Antibody Fv substitutions against ribosomal protein uS8

The target is small ribosomal subunit protein uS8 from the Parcubacteria group.

Target sequence: MDPIADMIVRIKNASDSKKKSVVFPHSKLKLTIADVLMKEGFIKSFSKKGKKLIKFIEVELIHTDGVPRIHGVERVSKSSKRIYQKSKDIRKVKSGMGALVLSTPKGIMTDKQARIENVGGEALFKVW

Starting Fv, with the heavy chain (HC) and light chain (LC) each numbered sequentially: VH: QVQLQESGPGLVKPSETLSLTCTVSGFPVYLLTVHWVRQAPGKGLEWLGVIDKFEKITYNTPFTSRLTISVDTSKNQFSLKLSSVTAADTAVYYCAREWDNSLAHWGQGTLVTVSS VL: EIVLTQSPDFQSVTPKEKVTITCRASQSVDDDLHWYQQKPDQSPKLLIKHASELQSGIPSRFSGSGSGTDFTLTINSLEAEDAATYYCQQSDSERWTFGQGTKLEIK

This is the structural model for those sequences.
């Protein structure tokens, strides 16, 4: 059970089903990832939902003329084997049309930002 | 710069639960993958388990029934509990941060003695 | 479980001599094999990661080699400060393991 894999699969499945939004359990890491996805144009918005001790994240999805913005997701780093990449080894995803999301010493960021910041990190997942 | 410091009770009676914390400074724990390793006096290093930044936990097989690893993001701490302890659980306990599939940052360790 | 077997368990050595420590894995770990040094009453210190990558601040007399199942840590000209216990560790499987350790003493 990989919570980030669950998050990205839920987002992908909801996008494929043309749903307006998707909800999943809250965590600080997931909230940070949602912010990165929004800033990169993969999701429309996100918000925290729920009460006191039980919180969720609701993500609003993007469709244009019935076509989802998110075409695919791919886990890279897994709990069974974590994948780290140096700044110089980070490659573009789908010729720049996608993104690799990384956990770096400077926070969660995309492949583009990681190259600008000259940092490497744990390669979490790809989205396109 | 990431710093880790273990703290614990020092002495624990047999059959009770050993509880340790690993306090992290300089970096938020939800961005870390942390391992627990112990070393009995005069013995080698024994890997206990890992909690990754997704809060997925993997335990070393002999410990799956007795060991609980957790994280508290609000306190910026990791925790380890080992139940039903015996003298064989006397050891120095370490927390260590994973980077690039290895352990470059270790806490100083805390000795826990199991004795009546 | 991937078992790491180090050789020798113990070695008494003379300063300036070359020291070789081996680590054999029970199955291939590719290059996911790392070496640590531990001095008495200290935490382990990472020397070499991924079989051969020397860590910053570690003297160049240390080197590592190997892949698959057979790995070697070499100290080309032993210094007195190198008296310590050395461990190999694999990260190829979900469950990590350490070798049993090799203790070096200075004559």
């Amino acid at each position: 059970m990989d919570p980030i894999a669950d998050m990205i699969v839920r987002i992908k499945n909801a996008s494929d089903s043309k749903k307006k939004s998707v909800v999943f359990p809250h965590s600080k890491l997931k909230l940070t990832i949602a912010d990165v996805l929004m800033k990169e144009g993969f999701i429309k918005s996100f918000s925290k939902k729920g009460k006191k001790l039980i919180k969720f994240i609701e993500v609003e999805l993007i469709h244009t003329d019935g076509v989802p913005r998110i075409h695919g997701v791919e886990r890279v780093s897994k709990s069974s084997k974590r994948i780290y990449q140096k700044s110089k080894d980070i490659r573009k995803v789908k010729s720049g049309m996608g993104a690799l999301v990384l956990s770096t010493p400077k926070g969660i960021m995309t492949d583009k930002q990681a190259r600008i910041e000259n940092v490497g990190g744990e390669a979490l997942f790809k989205v396109w | 710069q990431v710093q880790l410091q273990e703290s614990g009770p020092g002495l624990v009676k047999p059959s009770e639960t050993l509880s340790l914390t690993c306090t992290v400074s300089g970096f938020p724990v939800y961005l870390l993958t942390v391992h627990w390793v112990r070393q009995a006096p005069g013995k080698g290093l024994e890997w206990l388990g890992v909690i990754d930044k997704f809060e997925k936990i993997t335990y070393n097989t002999p410990f799956t029934s007795r060991l609980t690893i957790s994280v508290d993001t609000s306190k910026n701490q990791f925790s380890l509990k080992l139940s039903s302890v015996t003298a064989a659980d006397t050891a120095v306990y370490y927390c260590a941060r994973e980077w690039d599939n290895s352990l470059a940052h270790w806490g100083q360790g805390t000795l826990v003695t199991v004795s009546s | 479980e991937i078992v790491l077997t180090q050789s020798p368990d113990f070695q008494s050595v003379t300063p300036k001599e070359k020291v070789t420590i081996t680590c054999r894995a029970s199955q291939s770990v590719d290059d996911d094999l790392h070496w640590y040094q531990q001095k008495p009453d200290q935490s382990p210190k990472l020397l070499i990661k991924h079989a051969s990558e020397l860590q910053s601040g570690i003297p160049s007399r240390f080197s590592g080699s190997g892949s698959g199942t057979d790995f070697t840590l070499t100290i080309n000209s032993l210094e007195a400060e190198d008296a310590a216990t050395y461990y190999c560790q694999q990260s190829d499987s979900e469950r990590w393991t350490f070798g049993q350790g090799t203790k070096l003493e200075i004559k």

All structures and effects described here come from computation and have not been measured by experiment.

HC Lys53Glu, in CDR-H2, is predicted to reduce affinity sharply compared with the starting design. The lysine lies against target Leu29 and Ser103 and forms a salt bridge with target Glu122, whereas the mutant cannot be placed reliably on the target. Putting one carboxylate next to another probably turns an attraction into a repulsion. The starting design remains the incumbent, the best so far and the basis for the next mutant.

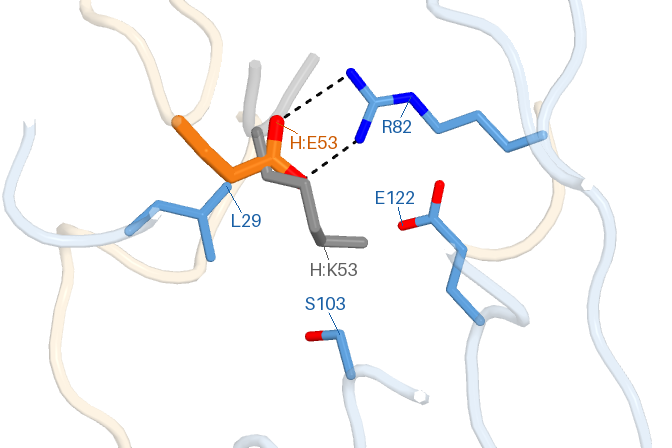
HC Lys53Glu near target Leu29, Ser103 and Glu122, with the old side chain gray, the new one orange and target residues blue. Here and below, any dashes link polar atoms that lie close in one sampled model; the text follows the consensus of the predictions, so the two can differ.

Carrying LC Trp96Asp, in CDR-L3, the binder forms a much weaker predicted interaction than the incumbent. The tryptophan only grazes target Arg82, yet the mutant has no dependable binding mode. So slight a contact does not explain the loss, though the ring may support the neighbouring loops where the two chains meet.

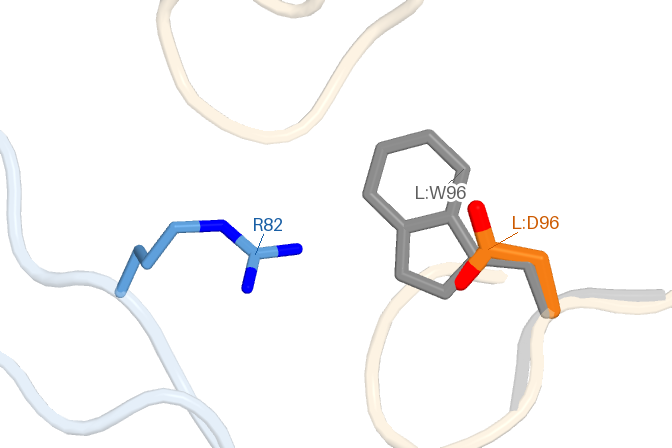
LC Trp96Asp overlaid on the incumbent's pose, beside target Arg82.

With HC Asp100Met, in CDR-H3, the binder is expected to grip the target better. The aspartate hardly reaches target Tyr84, while methionine rests against it. A flexible, nonpolar side chain is likely a better partner for an aromatic ring than a short, charged one. This mutant becomes the incumbent.

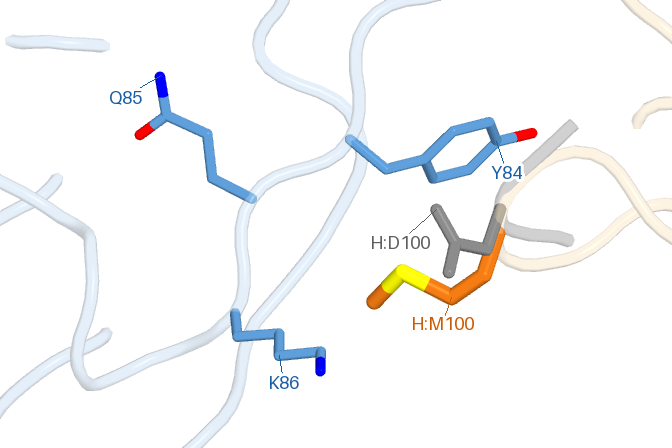
HC Asp100Met with target Tyr84, Gln85 and Lys86.

HC Phe54Arg, in CDR-H2, is predicted to enhance affinity over the incumbent. Phenylalanine sits among target Pro3, Ile4, Leu29, Arg75 and Leu124. Arginine keeps target Pro3 and Ile4, forms salt bridges with target Asp2 and Glu122, touches target Lys78, and hydrogen bonds to the side chain and backbone of target Ser77. HC Asp52 also settles against target Ser79. The gain plausibly comes from engaging polar groups that a phenyl ring cannot satisfy, and the substitution is carried forward.

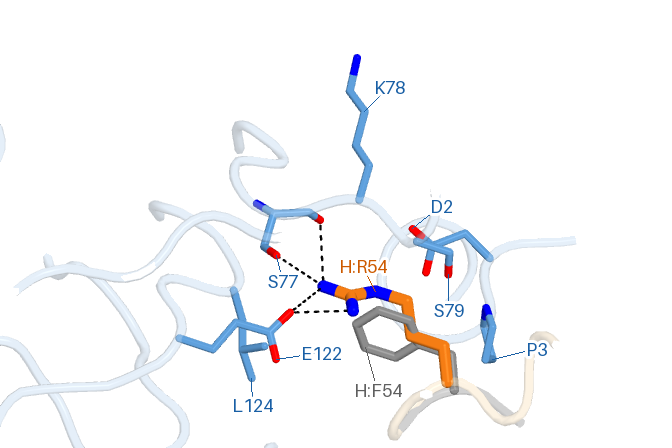
HC Phe54Arg among target Asp2, Pro3, Ser77, Lys78 and Glu122.

Carrying HC Arg54Lys, the binder is modelled as interacting far more weakly than the incumbent. The positive charge survives, but no convincing complex emerges. Charge alone thus seems insufficient: linking target Asp2, Ser77 and Glu122 probably takes the broad guanidinium group and its spread of hydrogen bond donors. Arginine stays.

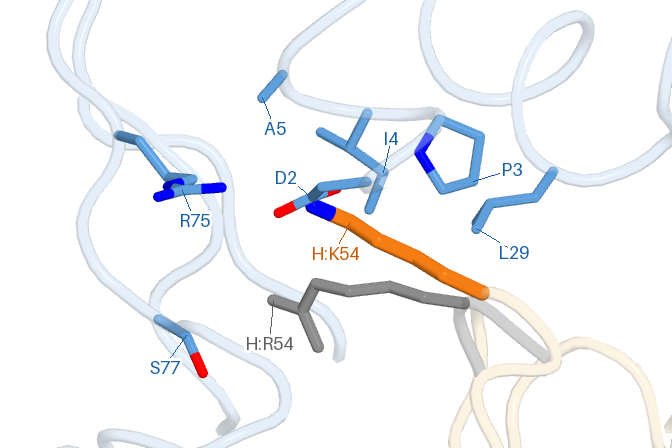
HC Arg54Lys overlaid on the incumbent's pose, near target Asp2, Pro3, Ile4 and Ser77.

With HC Lys53Arg, the predicted grip on the target is much worse. Arginine retains the lysine's contact with target Ser103 and its salt bridge to target Glu122, and even adds hydrogen bonds to target Tyr84 and Ser103. These contacts do not account for the result. One possibility is that a larger cation is hard to accommodate beside HC Arg54. The substitution is dropped.

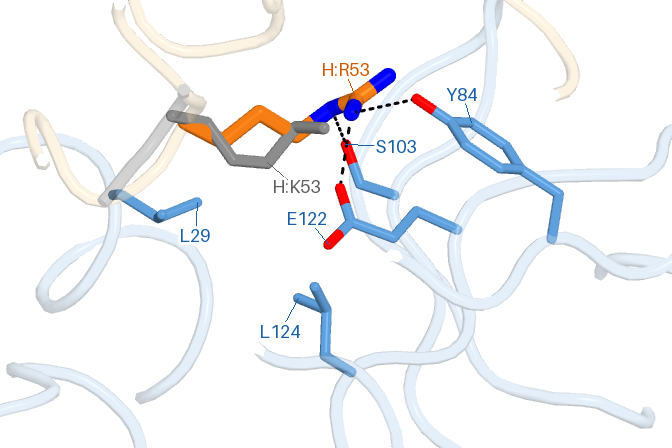
HC Lys53Arg with target Tyr84, Ser103 and Glu122.

HC Trp99Tyr in CDR-H3 and LC Glu53Gln in CDR-L2 are together predicted to reduce affinity greatly. In the incumbent, the tryptophan spans target Tyr84, Pro105, Gly120 and Gly121, and the glutamate pairs with target Lys86. The mutant's position on the target is uncertain. A smaller ring may cover that surface poorly, and a neutral amide cannot form the salt bridge, but the two effects cannot be separated here. Neither substitution is kept.

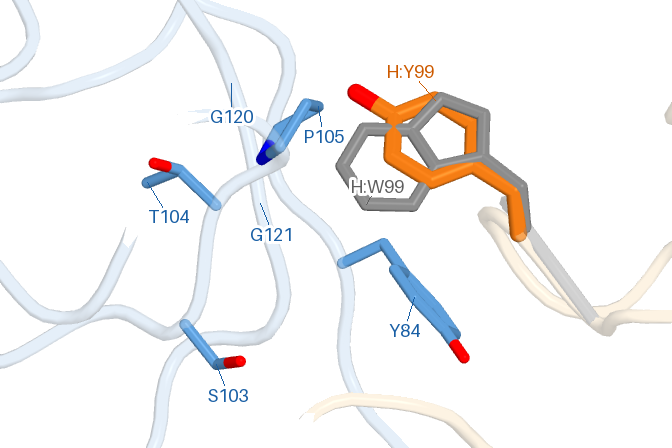
HC Trp99Tyr overlaid on the incumbent's pose, with target Tyr84, Pro105, Gly120 and Gly121.

Carrying LC Glu53Tyr alone, the binder forms a far weaker computed interaction than the incumbent. Tyrosine has no charge to offer target Lys86, and the mutant finds no well-defined placement. This suggests that the salt bridge matters, although the bulk of the ring could also be at fault. Glutamate is retained.

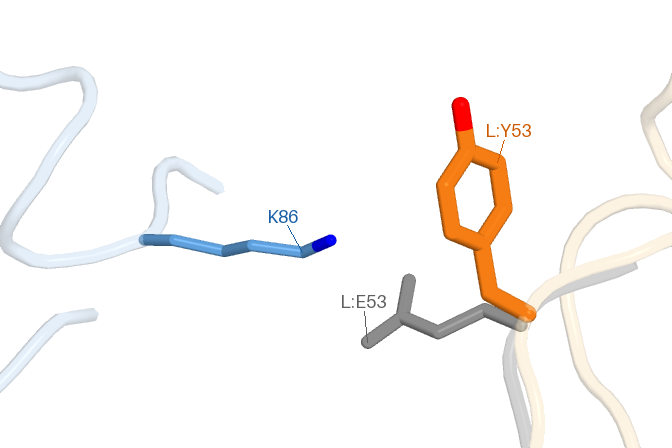
LC Glu53Tyr overlaid on the incumbent's pose, beside target Lys86.

With HC Lys53Leu, the binder is predicted to hold the target more tightly. It gives up target Ser103 and the salt bridge to target Glu122 for a nonpolar contact with target Leu124, while HC Arg54 eases away from target Ile4 in this model. Because HC Arg54 already pairs with target Glu122, the lysine's charge may be redundant, leaving a medium-sized hydrophobic residue as the better fit. This mutant is the new incumbent.

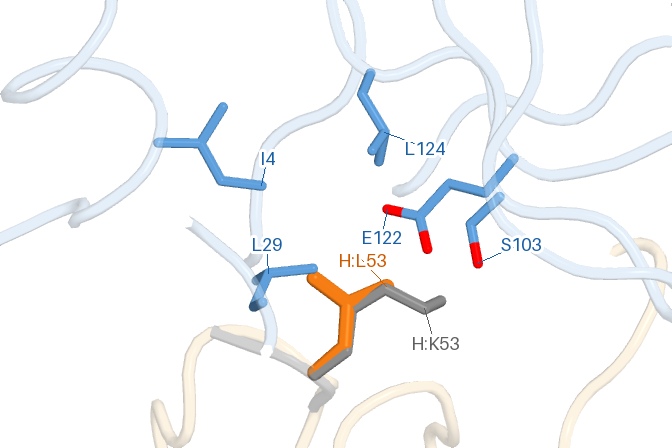
HC Lys53Leu among target Ile4, Leu29, Ser103, Glu122 and Leu124.

HC Ala104Gln, in CDR-H3, is predicted to leave affinity about where it is. Neither side chain makes a lasting contact with the target, which probably explains why the added size and polarity matter so little. The incumbent keeps its alanine.

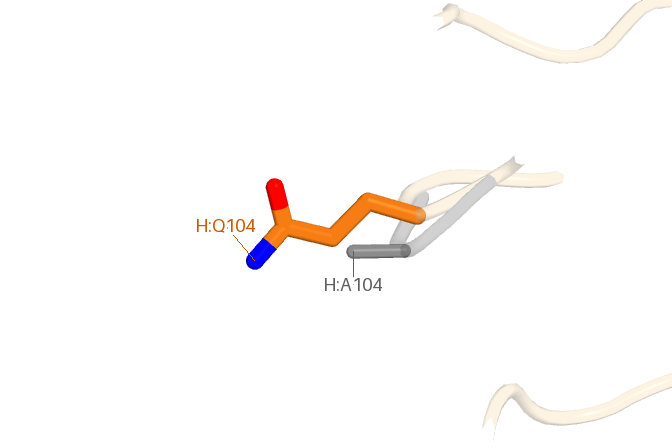
HC Ala104Gln, with no target residue close enough to be drawn.

Carrying HC Asn101Met, also in CDR-H3, the binder is expected to interact much more weakly than the incumbent. Asparagine hydrogen bonds to the backbone of target Arg82 and leans on target Tyr84, whereas the mutant yields no trustworthy complex. Methionine probably cannot replace a compact amide fitted to the target's backbone, and it is not adopted.

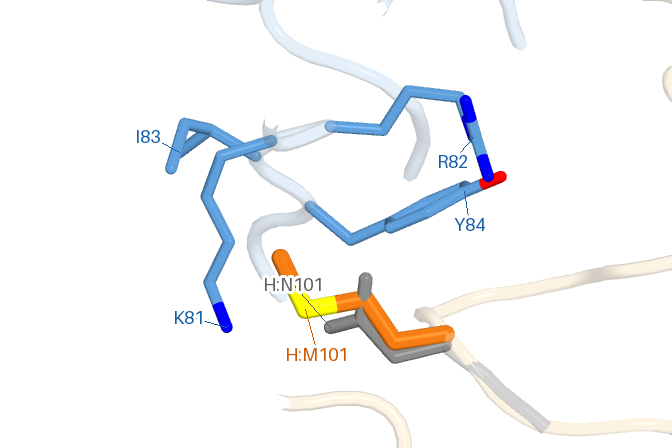
HC Asn101Met overlaid on the incumbent's pose, with target Lys81, Arg82, Ile83 and Tyr84.

With HC Leu53Phe and the CDR-L3 substitution LC Ser91Val, the modelled grip is far worse. In the incumbent, the leucine meets target Leu124 and the serine lies at the edge of target Lys81. The double mutant has no reliable pose to inspect. A rigid ring could crowd the leucine's site, and valine removes a hydroxyl while adding a branch, so either or both could be responsible. Both are discarded.

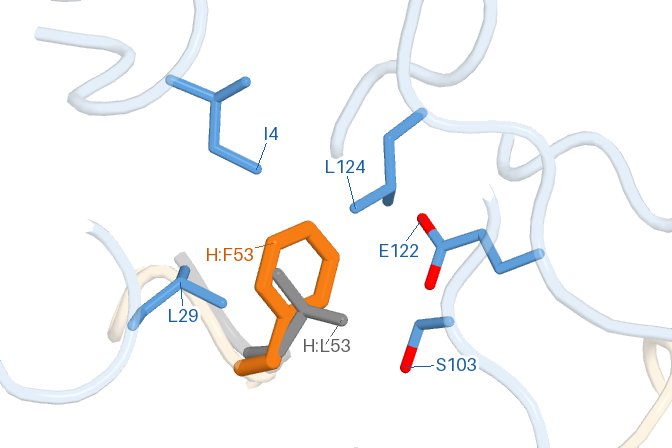
HC Leu53Phe overlaid on the incumbent's pose, near target Ile4, Leu29 and Leu124.

HC Lys56Leu in CDR-H2 and LC Asp92Lys in CDR-L3 are together predicted to enhance affinity. HC Lys56 contacts only target Ser79, while leucine also reaches target Met1 and Asp2. The LC substitution gives up a salt bridge with target Lys81 and leaves just a glancing contact. Broader packing at the target's N terminus is the more obvious explanation, but neither substitution is tested alone, so the gain belongs to the pair. Both enter the incumbent.

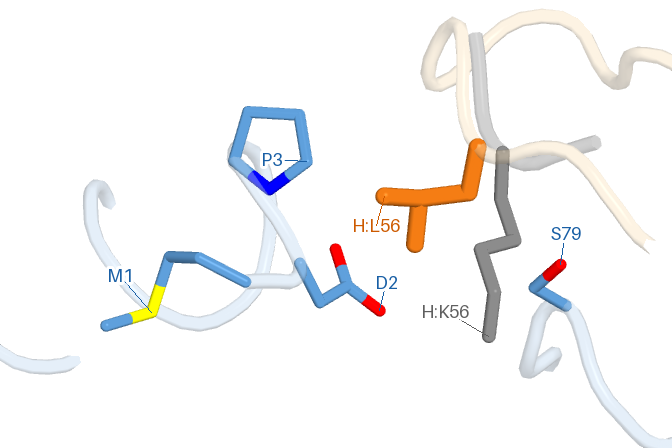
HC Lys56Leu with target Met1, Asp2, Pro3 and Ser79.

Carrying LC Asp32Asn, in CDR-L1, the binder forms a predicted interaction that roughly matches the incumbent's. The aspartate's salt bridge to target Lys81 disappears, as does a hydrogen bond from the LC Ser91 backbone to the same lysine, and asparagine makes no persistent contact. Pairing with this lysine appears to add little, perhaps because water competes well for it. The incumbent is unchanged.

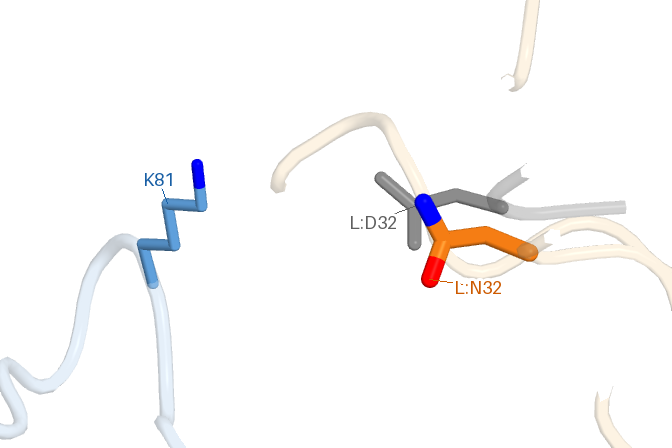
LC Asp32Asn beside target Lys81.

With HC Glu98Gly in CDR-H3 and LC Glu53Met, the binder is computed to grip the target much less well. HC Glu98 normally lies against target Arg82 and Tyr84, making a salt bridge to the first and a hydrogen bond to the second, while LC Glu53 pairs with target Lys86. The mutant lacks both acids and cannot be positioned with confidence. Lost charge pairing is a likely cause, and glycine may also loosen the loop, but each substitution's share is unknown. Both glutamates stay.

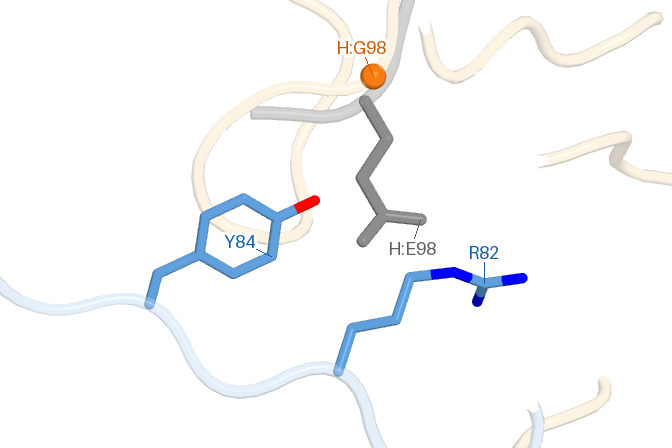
HC Glu98Gly with target Arg82 and Tyr84.

HC Asn101Tyr, compared with the incumbent, is predicted to reduce affinity steeply. Tyrosine contacts target Arg82 and Tyr84 and hydrogen bonds to the backbone of both, where asparagine bonds only to the first. Elsewhere, however, HC Asp52 loses its hydrogen bond and packing with target Ser79, and HC Arg54 trades the backbone of target Ser77 for those of target Lys78 and Ser79. The larger residue may shift the binder enough to disturb CDR-H2, outweighing the local gains. Asparagine is kept.

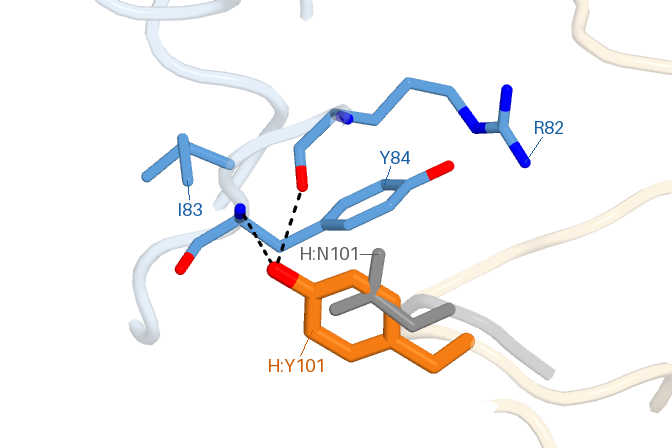
HC Asn101Tyr with target Arg82, Ile83 and Tyr84.

Carrying HC Leu56Trp, the binder forms a much weaker modelled interaction than the incumbent. Tryptophan keeps target Ser79 but loses target Met1 and Asp2. HC Asp52 also stops packing against target Ser79, and the LC Ser91 backbone loses its hydrogen bond to target Lys81. The indole seems too bulky to lie where leucine does, and leucine remains.

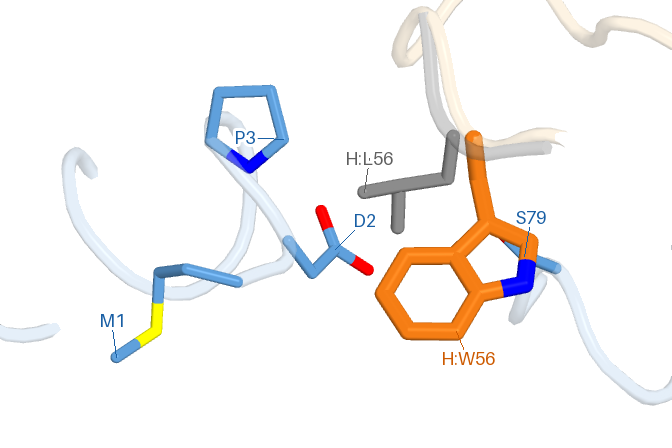
HC Leu56Trp with target Met1, Asp2, Pro3 and Ser79.

The best design overall carries HC Lys53Leu, HC Phe54Arg, HC Lys56Leu, HC Asp100Met and LC Asp92Lys. It is predicted to bind far better than the starting Fv, and its interface is modelled with confidence.

Final Fv: VH: QVQLQESGPGLVKPSETLSLTCTVSGFPVYLLTVHWVRQAPGKGLEWLGVIDLRELITYNTPFTSRLTISVDTSKNQFSLKLSSVTAADTAVYYCAREWMNSLAHWGQGTLVTVSS VL: EIVLTQSPDFQSVTPKEKVTITCRASQSVDDDLHWYQQKPDQSPKLLIKHASELQSGIPSRFSGSGSGTDFTLTINSLEAEDAATYYCQQSKSERWTFGQGTKLEIK

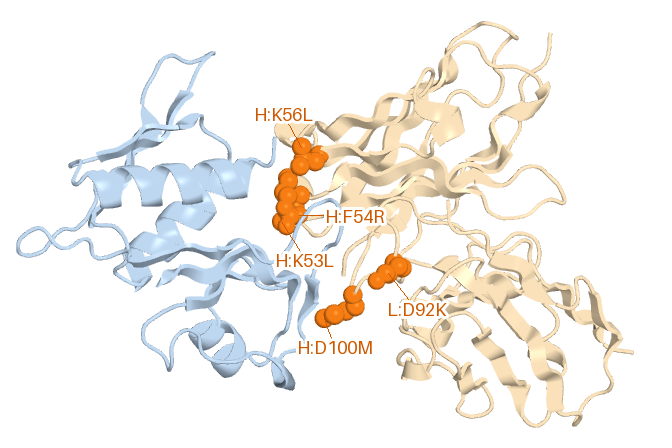
The whole final complex, with the target pale blue, the binder pale orange and the side chains that differ from the start as orange spheres.

The predictions favor an interface carried mainly by CDR-H2 and CDR-H3. In CDR-H2, they call for arginine at HC 54 to link target Asp2, Ser77 and Glu122, with medium-sized aliphatic residues on either side. In the final model, HC Leu53 meets target Leu29 and Leu124, and HC Leu56, which arrives together with LC Lys92, covers target Met1, Asp2 and Ser79. In CDR-H3, the favored arrangement surrounds target Arg82 and Tyr84 with an acid at HC 98, tryptophan at HC 99, a flexible nonpolar residue at HC 100 and a small amide at HC 101, although HC 98 and HC 99 are tested only in double mutants. An acid at LC 53 is preferred opposite target Lys86, while the salt bridges to target Lys81 look dispensable.

The same predictions argue against glutamate or arginine at HC 53, lysine at HC 54, tryptophan at HC 56, larger residues at HC 101, an uncharged residue at LC 53 and aspartate in place of LC Trp96. Keeping a charge or adding local contacts is not enough to secure predicted affinity for this target, and the favored side chains appear to be those that suit both the size and the chemistry of their site.